The target was Migration and invasion enhancer 1.

Target sequence: MENEAGQVNQVRVDIEYCNVCNSKPQCLELSQLIQTRIPDAQVACKIGRRGSFEVQINDTLVHSKINSLAFPDYEAVVSNVIAARDGRPVTKVKEQPITECVVQ

Starting nanobody, numbered sequentially along its chain: ELQLVESGGGLVQAGGSLTVSCAASGRTSGIALMGWSRQAPGKERELVAGIHEDGRTKYADTVKGRFTISRDNAKNTLYLQMNSLKPEDTAMYYCAAFQALPDGTFYGYWGQGTQVTVSG

The two are predicted to dock like this:
């Protein structure tokens, strides 16, 4: 069946975030980036557990702040959404640099 | 359902100024993040500016200092004041909004865009 070979898949992204940690801005900004780059992606932010920033793509967890203690690299999340849209497997995303306090 | 309509685009000379607007209508409660994105011919759509419900703003480095985003929550209208325009600012400008649903999740909505063309 050739009809589905050229059709992009609908991608759902669900982000659980910690409201008391003030992570709502990060969730909304990541969501906006995803939808800017992949307009057909369905992205939702949901208040959840303390310390959370948990990104699922089509129900596959690709990042956990509870486990890694870091926010995800936003462009790595976008790359995984593109992969899912194209029918390729998603992978764990790189974290943002832990702390680039002093460079040089 | 939340609907977004952009307006105010047009042709302007390099160095000039222009304000684009986005009117939200329909179900307008719970709009938390609004923003502008743009797409130039042959390029990917990029974020330009965002403004949270509490007034905090973010700008792309390429427009910082030249563009000002603002929102009128009473009128559910978003604005982008663009100054010192350059030919590379030529693009279709899209309004976006993220709205809280009753269950506390946020969903994103887009307008159809307004064209800004900077000559020179």
């Amino acid at each position: 069946m050739e009809n589905e070979a050229g059709q992009v898949n609908q991608v759902r992204v669900d982000i659980e975030y910690c409201n008391v940690c003030n992570s709502k801005p990060q969730c909304l900004e990541l969501s906006q980036l995803i939808q800017t780059r992949i307009p057909d992606a369905q992205v939702a932010c949901k208040i959840g557990r303390r310390g959370s920033f948990e990104v699922q793509i089509n129900d596959t967890l690709v990042h956990s702040k509870i486990n890694s203690l870091a926010f995800p690299d936003y462009e790595a999340v976008v790359s995984n959404v593109i992969a899912a849209r194209d029918g390729r497997p998603v992978t764990k995303v790189k974290e943002q640099p832990i702390t680039e306090c002093v460079v040089q | 359902e939340l609907q977004l309509v952009e307006s105010g685009g047009g042709l302007v000379q390099a160095g000039g100024s222009l304000t684009v607007s986005c009117a939200a209508s329909g179900r307008t409660s719970g709009i938390a993040l609004m923003g502008w994105s743009r797409q130039a011919p042959g390029k990917e759509r990029e974020l330009v500016a965002g403004i949270h419900e509490d007034g905090r703003t973010k700008y792309a480095d390429t427009v910082k200092g030249r563009f000002t985003i603002s929102r009128d929550n009473a009128k559910n209208t978003l604005y982008l004041q663009m100054n010192s325009l350059k030919p590379e600012d030529t693009a279709m400008y899209y309004c976006a909004a993220f709205q809280a649903l009753p269950d506390g999740t946020f969903y994103g909505y887009w307008g159809q865009g307004t064209q800004v063309t900077v000559s020179g």

All structures and binding effects described here were predicted by computation, and none was measured.

The p.His52Phe and p.Gly108Lys variant of the binder lost much of its predicted affinity. In CDR2, His52 had rested against target Pro25, Leu28 and Glu29, hydrogen bonding to the last, while Gly108 in CDR3 had only grazed target Gln35. No reliable binding pose emerged. Either the missing hydrogen-bonding group or the bulk of lysine could have been responsible.

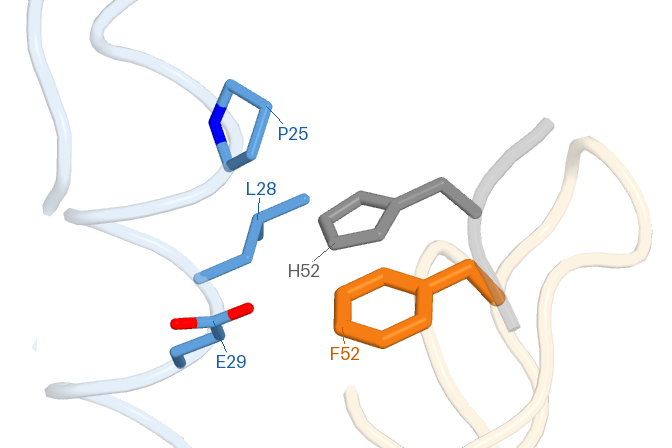
The p.His52Phe site with target Pro25, Leu28 and Glu29, showing the old side chain in gray, the new one in orange and target residues in blue. Each close-up shows one of several predicted models, with close polar atoms joined by dashes; the text goes by what most predictions agree on, which may be fewer bonds.

For p.Gln99Arg, the result was that predicted binding improved. Neither side chain at this CDR3 position touched the target consistently. Nearby, binder Phe106 gained contact with target Gln32 and binder Phe98 lost contact with target Gln35, suggesting an indirect effect on the loop. This variant became the working design.

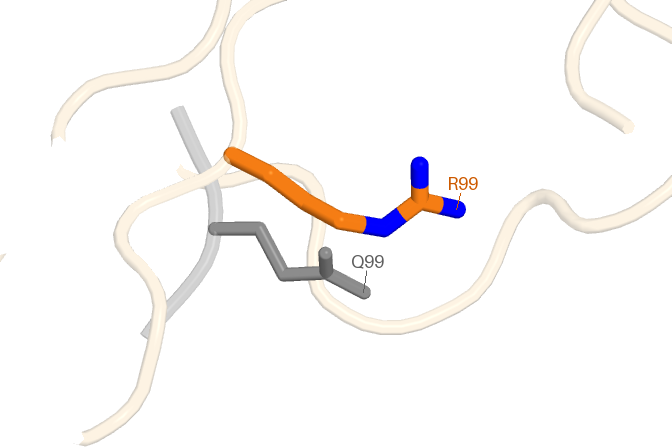
The p.Gln99Arg site, with no target residue near enough to draw.

Once p.Lys58Tyr was introduced, the modelled interaction strengthened. Tyrosine kept this CDR2 position against target Glu29 and added a hydrogen bond to target Gln32. Its broad ring may have suited the helix surface better than a flexible lysine chain did. The mutation was carried forward.

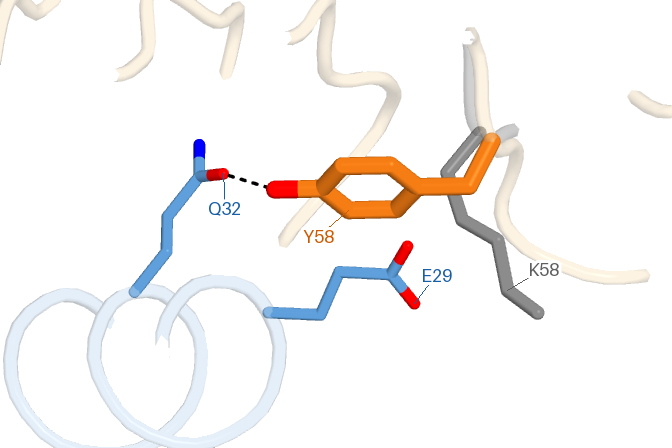
The p.Lys58Tyr site with target Glu29 and Gln32.

Introduced into CDR3, p.Asp103Trp was roughly neutral for predicted binding. Aspartate had only brushed target Lys46, and tryptophan found no lasting partner, so the large ring apparently had little to act on. Contacts shifted elsewhere without net benefit, and Asp103 was retained.

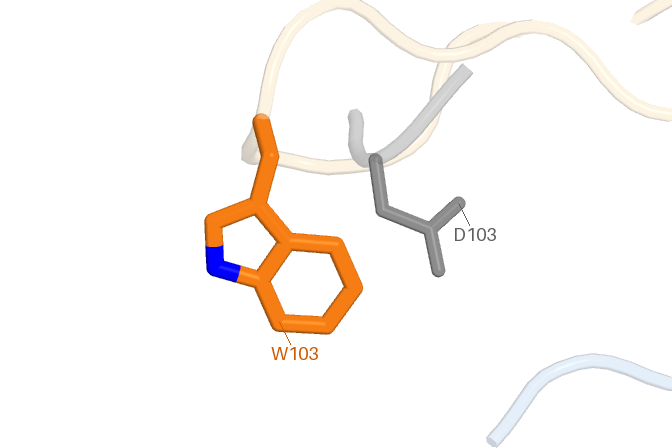
The p.Asp103Trp site, with no target residue within drawing distance.

The binder bearing p.Ala32Phe was predicted to engage the target far less tightly than the working design did. Phenylalanine turned a marginal CDR1 contact with target Leu28 into direct packing, but binder Leu33 lost its hold on that residue. Binder Leu47 and His52 also parted from target Leu33 and Pro25, respectively. The ring seemed to displace useful neighbours, and alanine stayed.

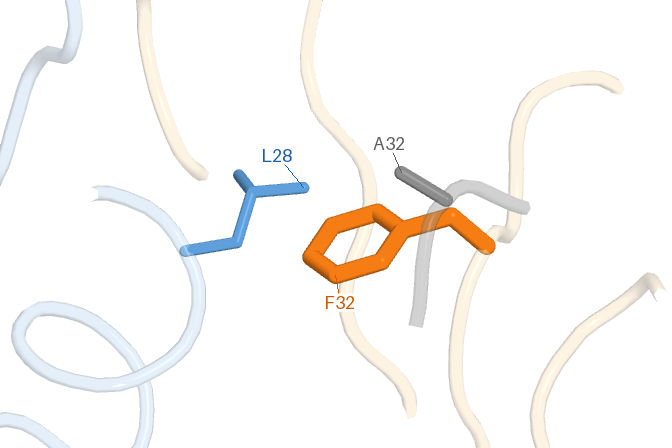
The p.Ala32Phe site with target Leu28.

The p.Gly50Ser and p.Tyr58Lys variant lost predicted affinity. In CDR2, Ser50 hydrogen bonded to target Gln32, which glycine had scarcely reached, while Lys58 exchanged tyrosine's bond to that residue for a salt bridge with target Glu29. The earlier comparison at position 58 pointed to the missing ring as a likely cost, although serine's own effect was unresolved. Neither mutation was kept.

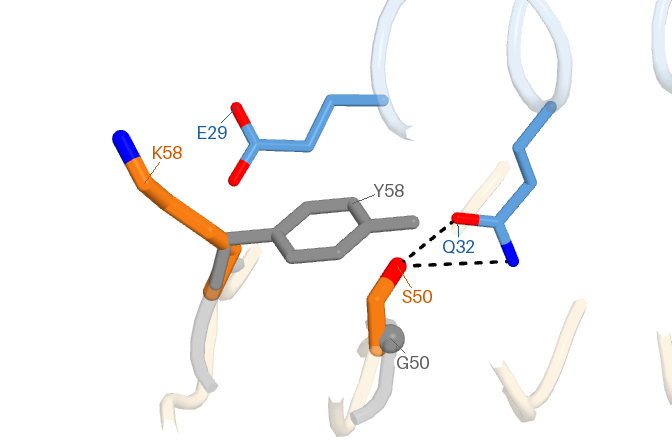
The p.Gly50Ser and p.Tyr58Lys sites with target Glu29 and Gln32.

For p.Leu33Phe together with p.Phe106Tyr, the prediction was that binding improved. In CDR1, Phe33 preserved leucine's contacts with target Leu28 and Gln32 and also reached Glu29. In CDR3, Phe106 had lain against target Leu28, Ser31, Gln32, Gln35 and Val43. Tyr106 instead lay against target Lys24 and Leu28, hydrogen bonded to Lys24, and paired its backbone with target Cys45 in place of Val43. The binder's framework also gained hydrogen bonds, from Trp36 to target Gln32 and from Ser37 to target Thr36. Wider aromatic coverage and the new hydroxyl were both plausible contributors, but their effects were not separated. Both mutations entered the working design.

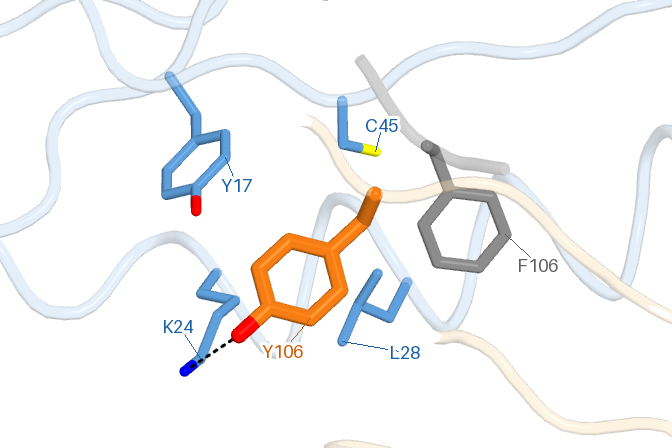
The p.Phe106Tyr site with target Tyr17, Lys24, Leu28 and Cys45, the previous binder overlaid on the new pose.

Once p.Gly35Val was introduced, the predicted interaction weakened sharply. This CDR1 glycine had sat just within reach of target Gln32, and the valine variant could not be placed with confidence. A branched side chain probably left too little room for the target helix, and the working design kept its glycine.

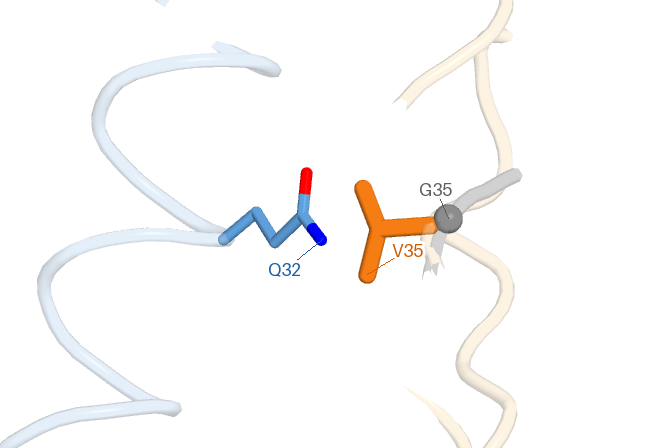
The p.Gly35Val site with target Gln32, the variant overlaid on the earlier pose.

Made in CDR2, p.Tyr59Arg was an essentially neutral change for computed binding. Neither residue held a stable target contact, which may explain why a new charge was tolerated. A hydrogen bond appeared between binder Ser37 and target Gln32, but the mutation was not adopted.

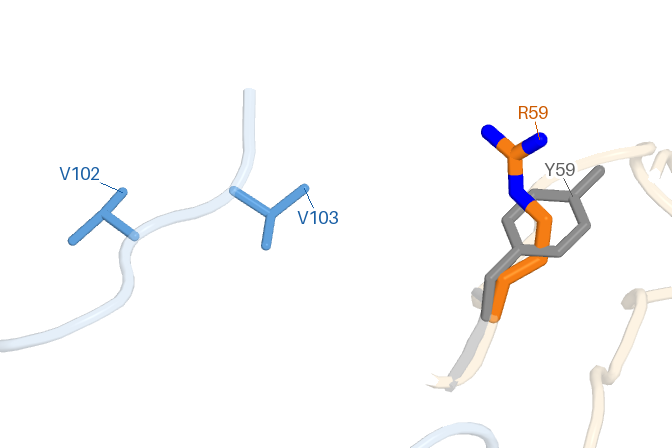
The p.Tyr59Arg site with target Val102 and Val103.

The binder bearing p.Tyr107Phe was expected to hold the target less tightly than the working design did. Both rings at this CDR3 position leaned on target Ala44, so the contacts did not explain the cost of removing the hydroxyl. Tyrosine was retained.

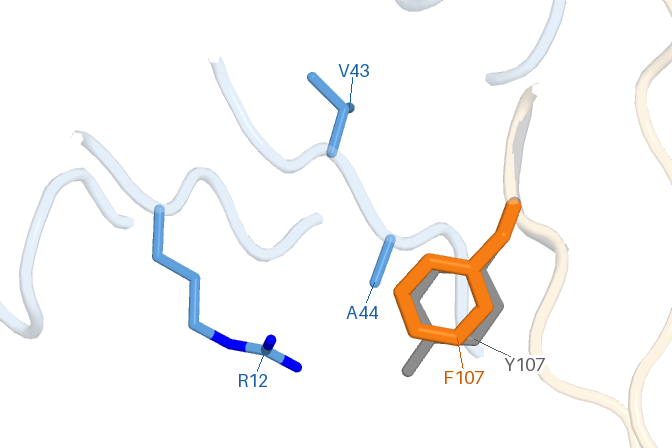
The p.Tyr107Phe site with target Arg12, Val43 and Ala44.

The p.His52Trp variant suffered a large loss of predicted affinity. Histidine had fitted against target Pro25 and Glu29 while hydrogen bonding to the glutamate, whereas tryptophan yielded no dependable pose. Although an indole can also donate a hydrogen bond, it presumably could not match histidine's size and geometry. The design was set aside.

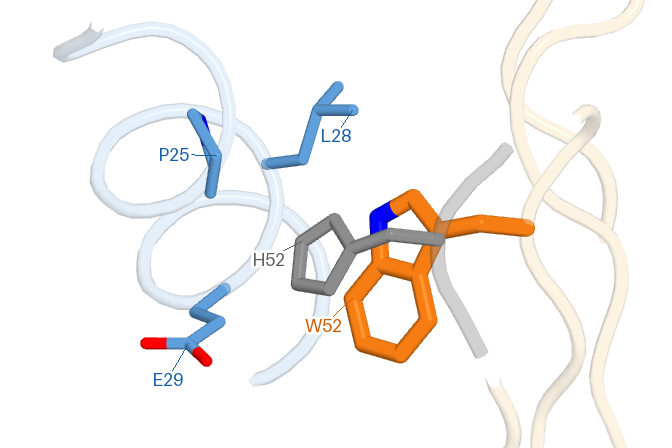
The p.His52Trp site with target Pro25, Leu28 and Glu29.

For p.Arg56Tyr combined with p.Phe98Val, the outcome was that modelled binding deteriorated severely. Arg56 in CDR2 had lightly touched target Pro25, and Phe98 in CDR3 had covered target Ser31 and Gln32. The variant's pose was too uncertain to interpret. Valine may have been too short to replace the ring, but the paired change prevented firm attribution, and both were dropped.

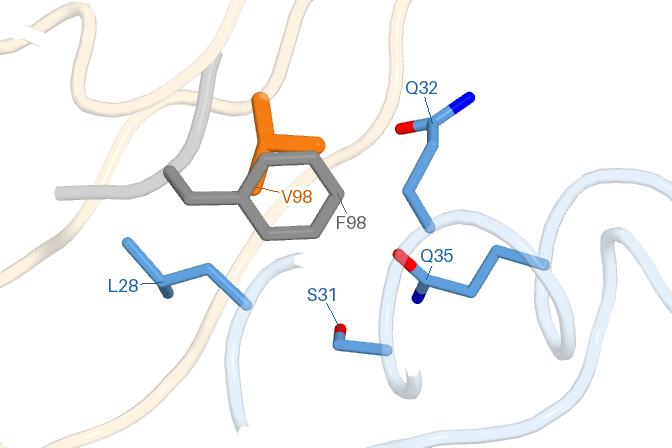
The p.Phe98Val site with target Leu28, Ser31, Gln32 and Gln35.

Once p.Ala32Arg and p.Tyr106Lys were introduced, the computed interaction weakened greatly, leaving no trustworthy pose. Binder Ala32 had skirted target Lys24 and Leu28, the same pair that binder Tyr106 engaged directly. Placing positive charges near that lysine, crowding position 32 or removing the tyrosine ring could each have contributed. The working design was unchanged.

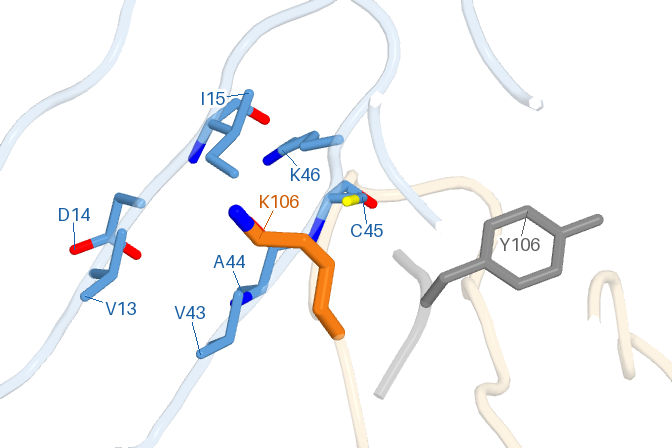
The p.Tyr106Lys site, overlaid on the earlier pose, with target Val13 to Ile15 and Val43 to Lys46.

Introduced alone, p.Phe98Leu was a major setback for predicted binding. Leucine still met target Ser31 and Gln32, but the binder shifted. Although its Tyr106 gained packing against target Cys45, its Trp36 and Ala49 lost their backbone hydrogen bonds to target Gln32, and its Ser37 lost packing against target Thr36. The phenyl ring, which was retained, therefore seemed to help seat the framework on the helix.

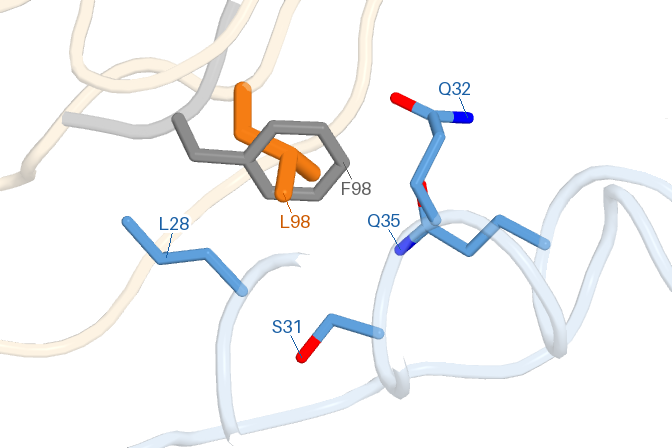
The p.Phe98Leu site with target Leu28, Ser31, Gln32 and Gln35.

The binder bearing p.Tyr58Phe was predicted to engage the target about as tightly as the working design did. Packing against target Glu29 survived, while the hydrogen bond to target Gln32 disappeared. This suggested that tyrosine's advantage over lysine came mainly from its ring. Tyr58 stayed in place.

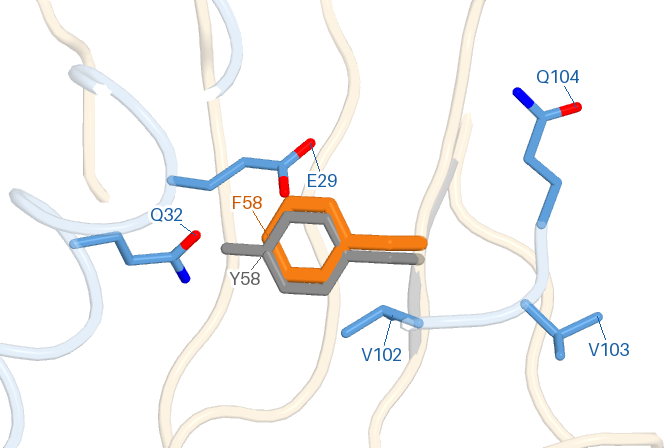
The p.Tyr58Phe site with target Glu29, Gln32 and Val102 to Gln104.

The p.His52Arg variant lost a great deal of predicted affinity and was not kept. Arginine might in principle have replaced histidine's hydrogen bond to target Glu29 with a salt bridge, yet no convincing complex was obtained. As with the other replacements here, the compact fit beside target Pro25 and Glu29 was apparently hard to reproduce.

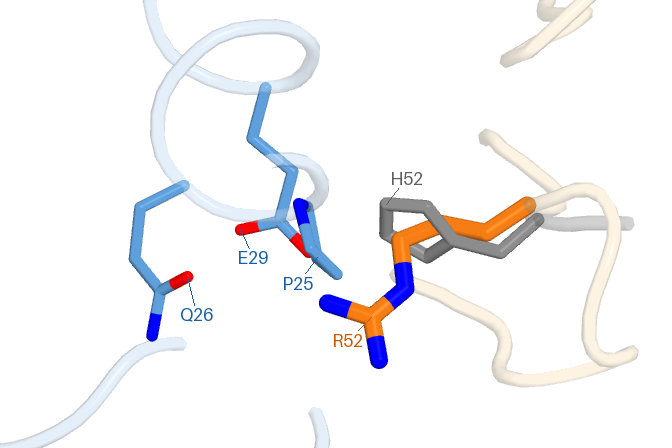
The p.His52Arg site with target Pro25, Gln26 and Glu29, the variant overlaid on the earlier pose.

The best design overall carried p.Leu33Phe, p.Lys58Tyr, p.Gln99Arg and p.Phe106Tyr. Its predicted binding was far better than that of the starting nanobody, and its interface was modelled with confidence.

Final sequence: ELQLVESGGGLVQAGGSLTVSCAASGRTSGIAFMGWSRQAPGKERELVAGIHEDGRTYYADTVKGRFTISRDNAKNTLYLQMNSLKPEDTAMYYCAAFRALPDGTYYGYWGQGTQVTVSG

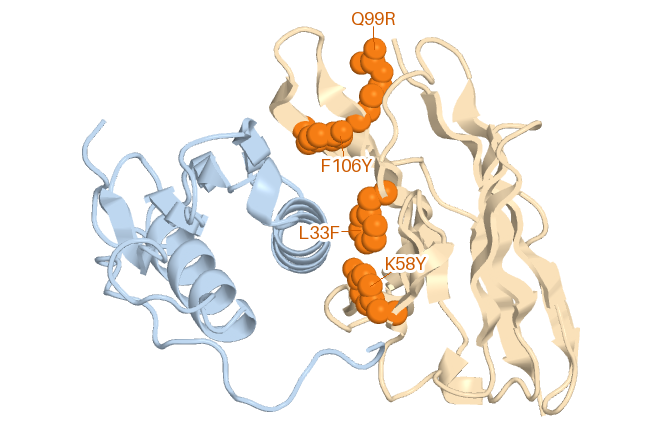
The final complex, with the target in pale blue, the binder in pale orange and side chains that differ from the start as orange spheres.

The predictions favored a binder that covered the target helix from Lys24 to Arg37 with well-fitted rings: phenylalanine at 98, tyrosine or phenylalanine at 58, histidine at 52, and the jointly tested Phe33 and Tyr106. The framework supported them, bonding to target Gln32 through the backbones of Trp36 and Ala49, while its Trp110, Ser37 and Glu44 made polar contacts with target Gln35, Thr36 and Arg37, respectively. CDR3 also lay along the target strand at Ala44 and Cys45, and did better with Arg99 and Tyr107 for reasons the contacts left unclear.

The mutations tried at binder positions 59 and 103 offered no predicted gain. The changes most clearly disfavored were adding bulk at Ala32 or Gly35, replacing His52 with a larger residue, and exchanging the ring of Phe98 for a smaller aliphatic side chain.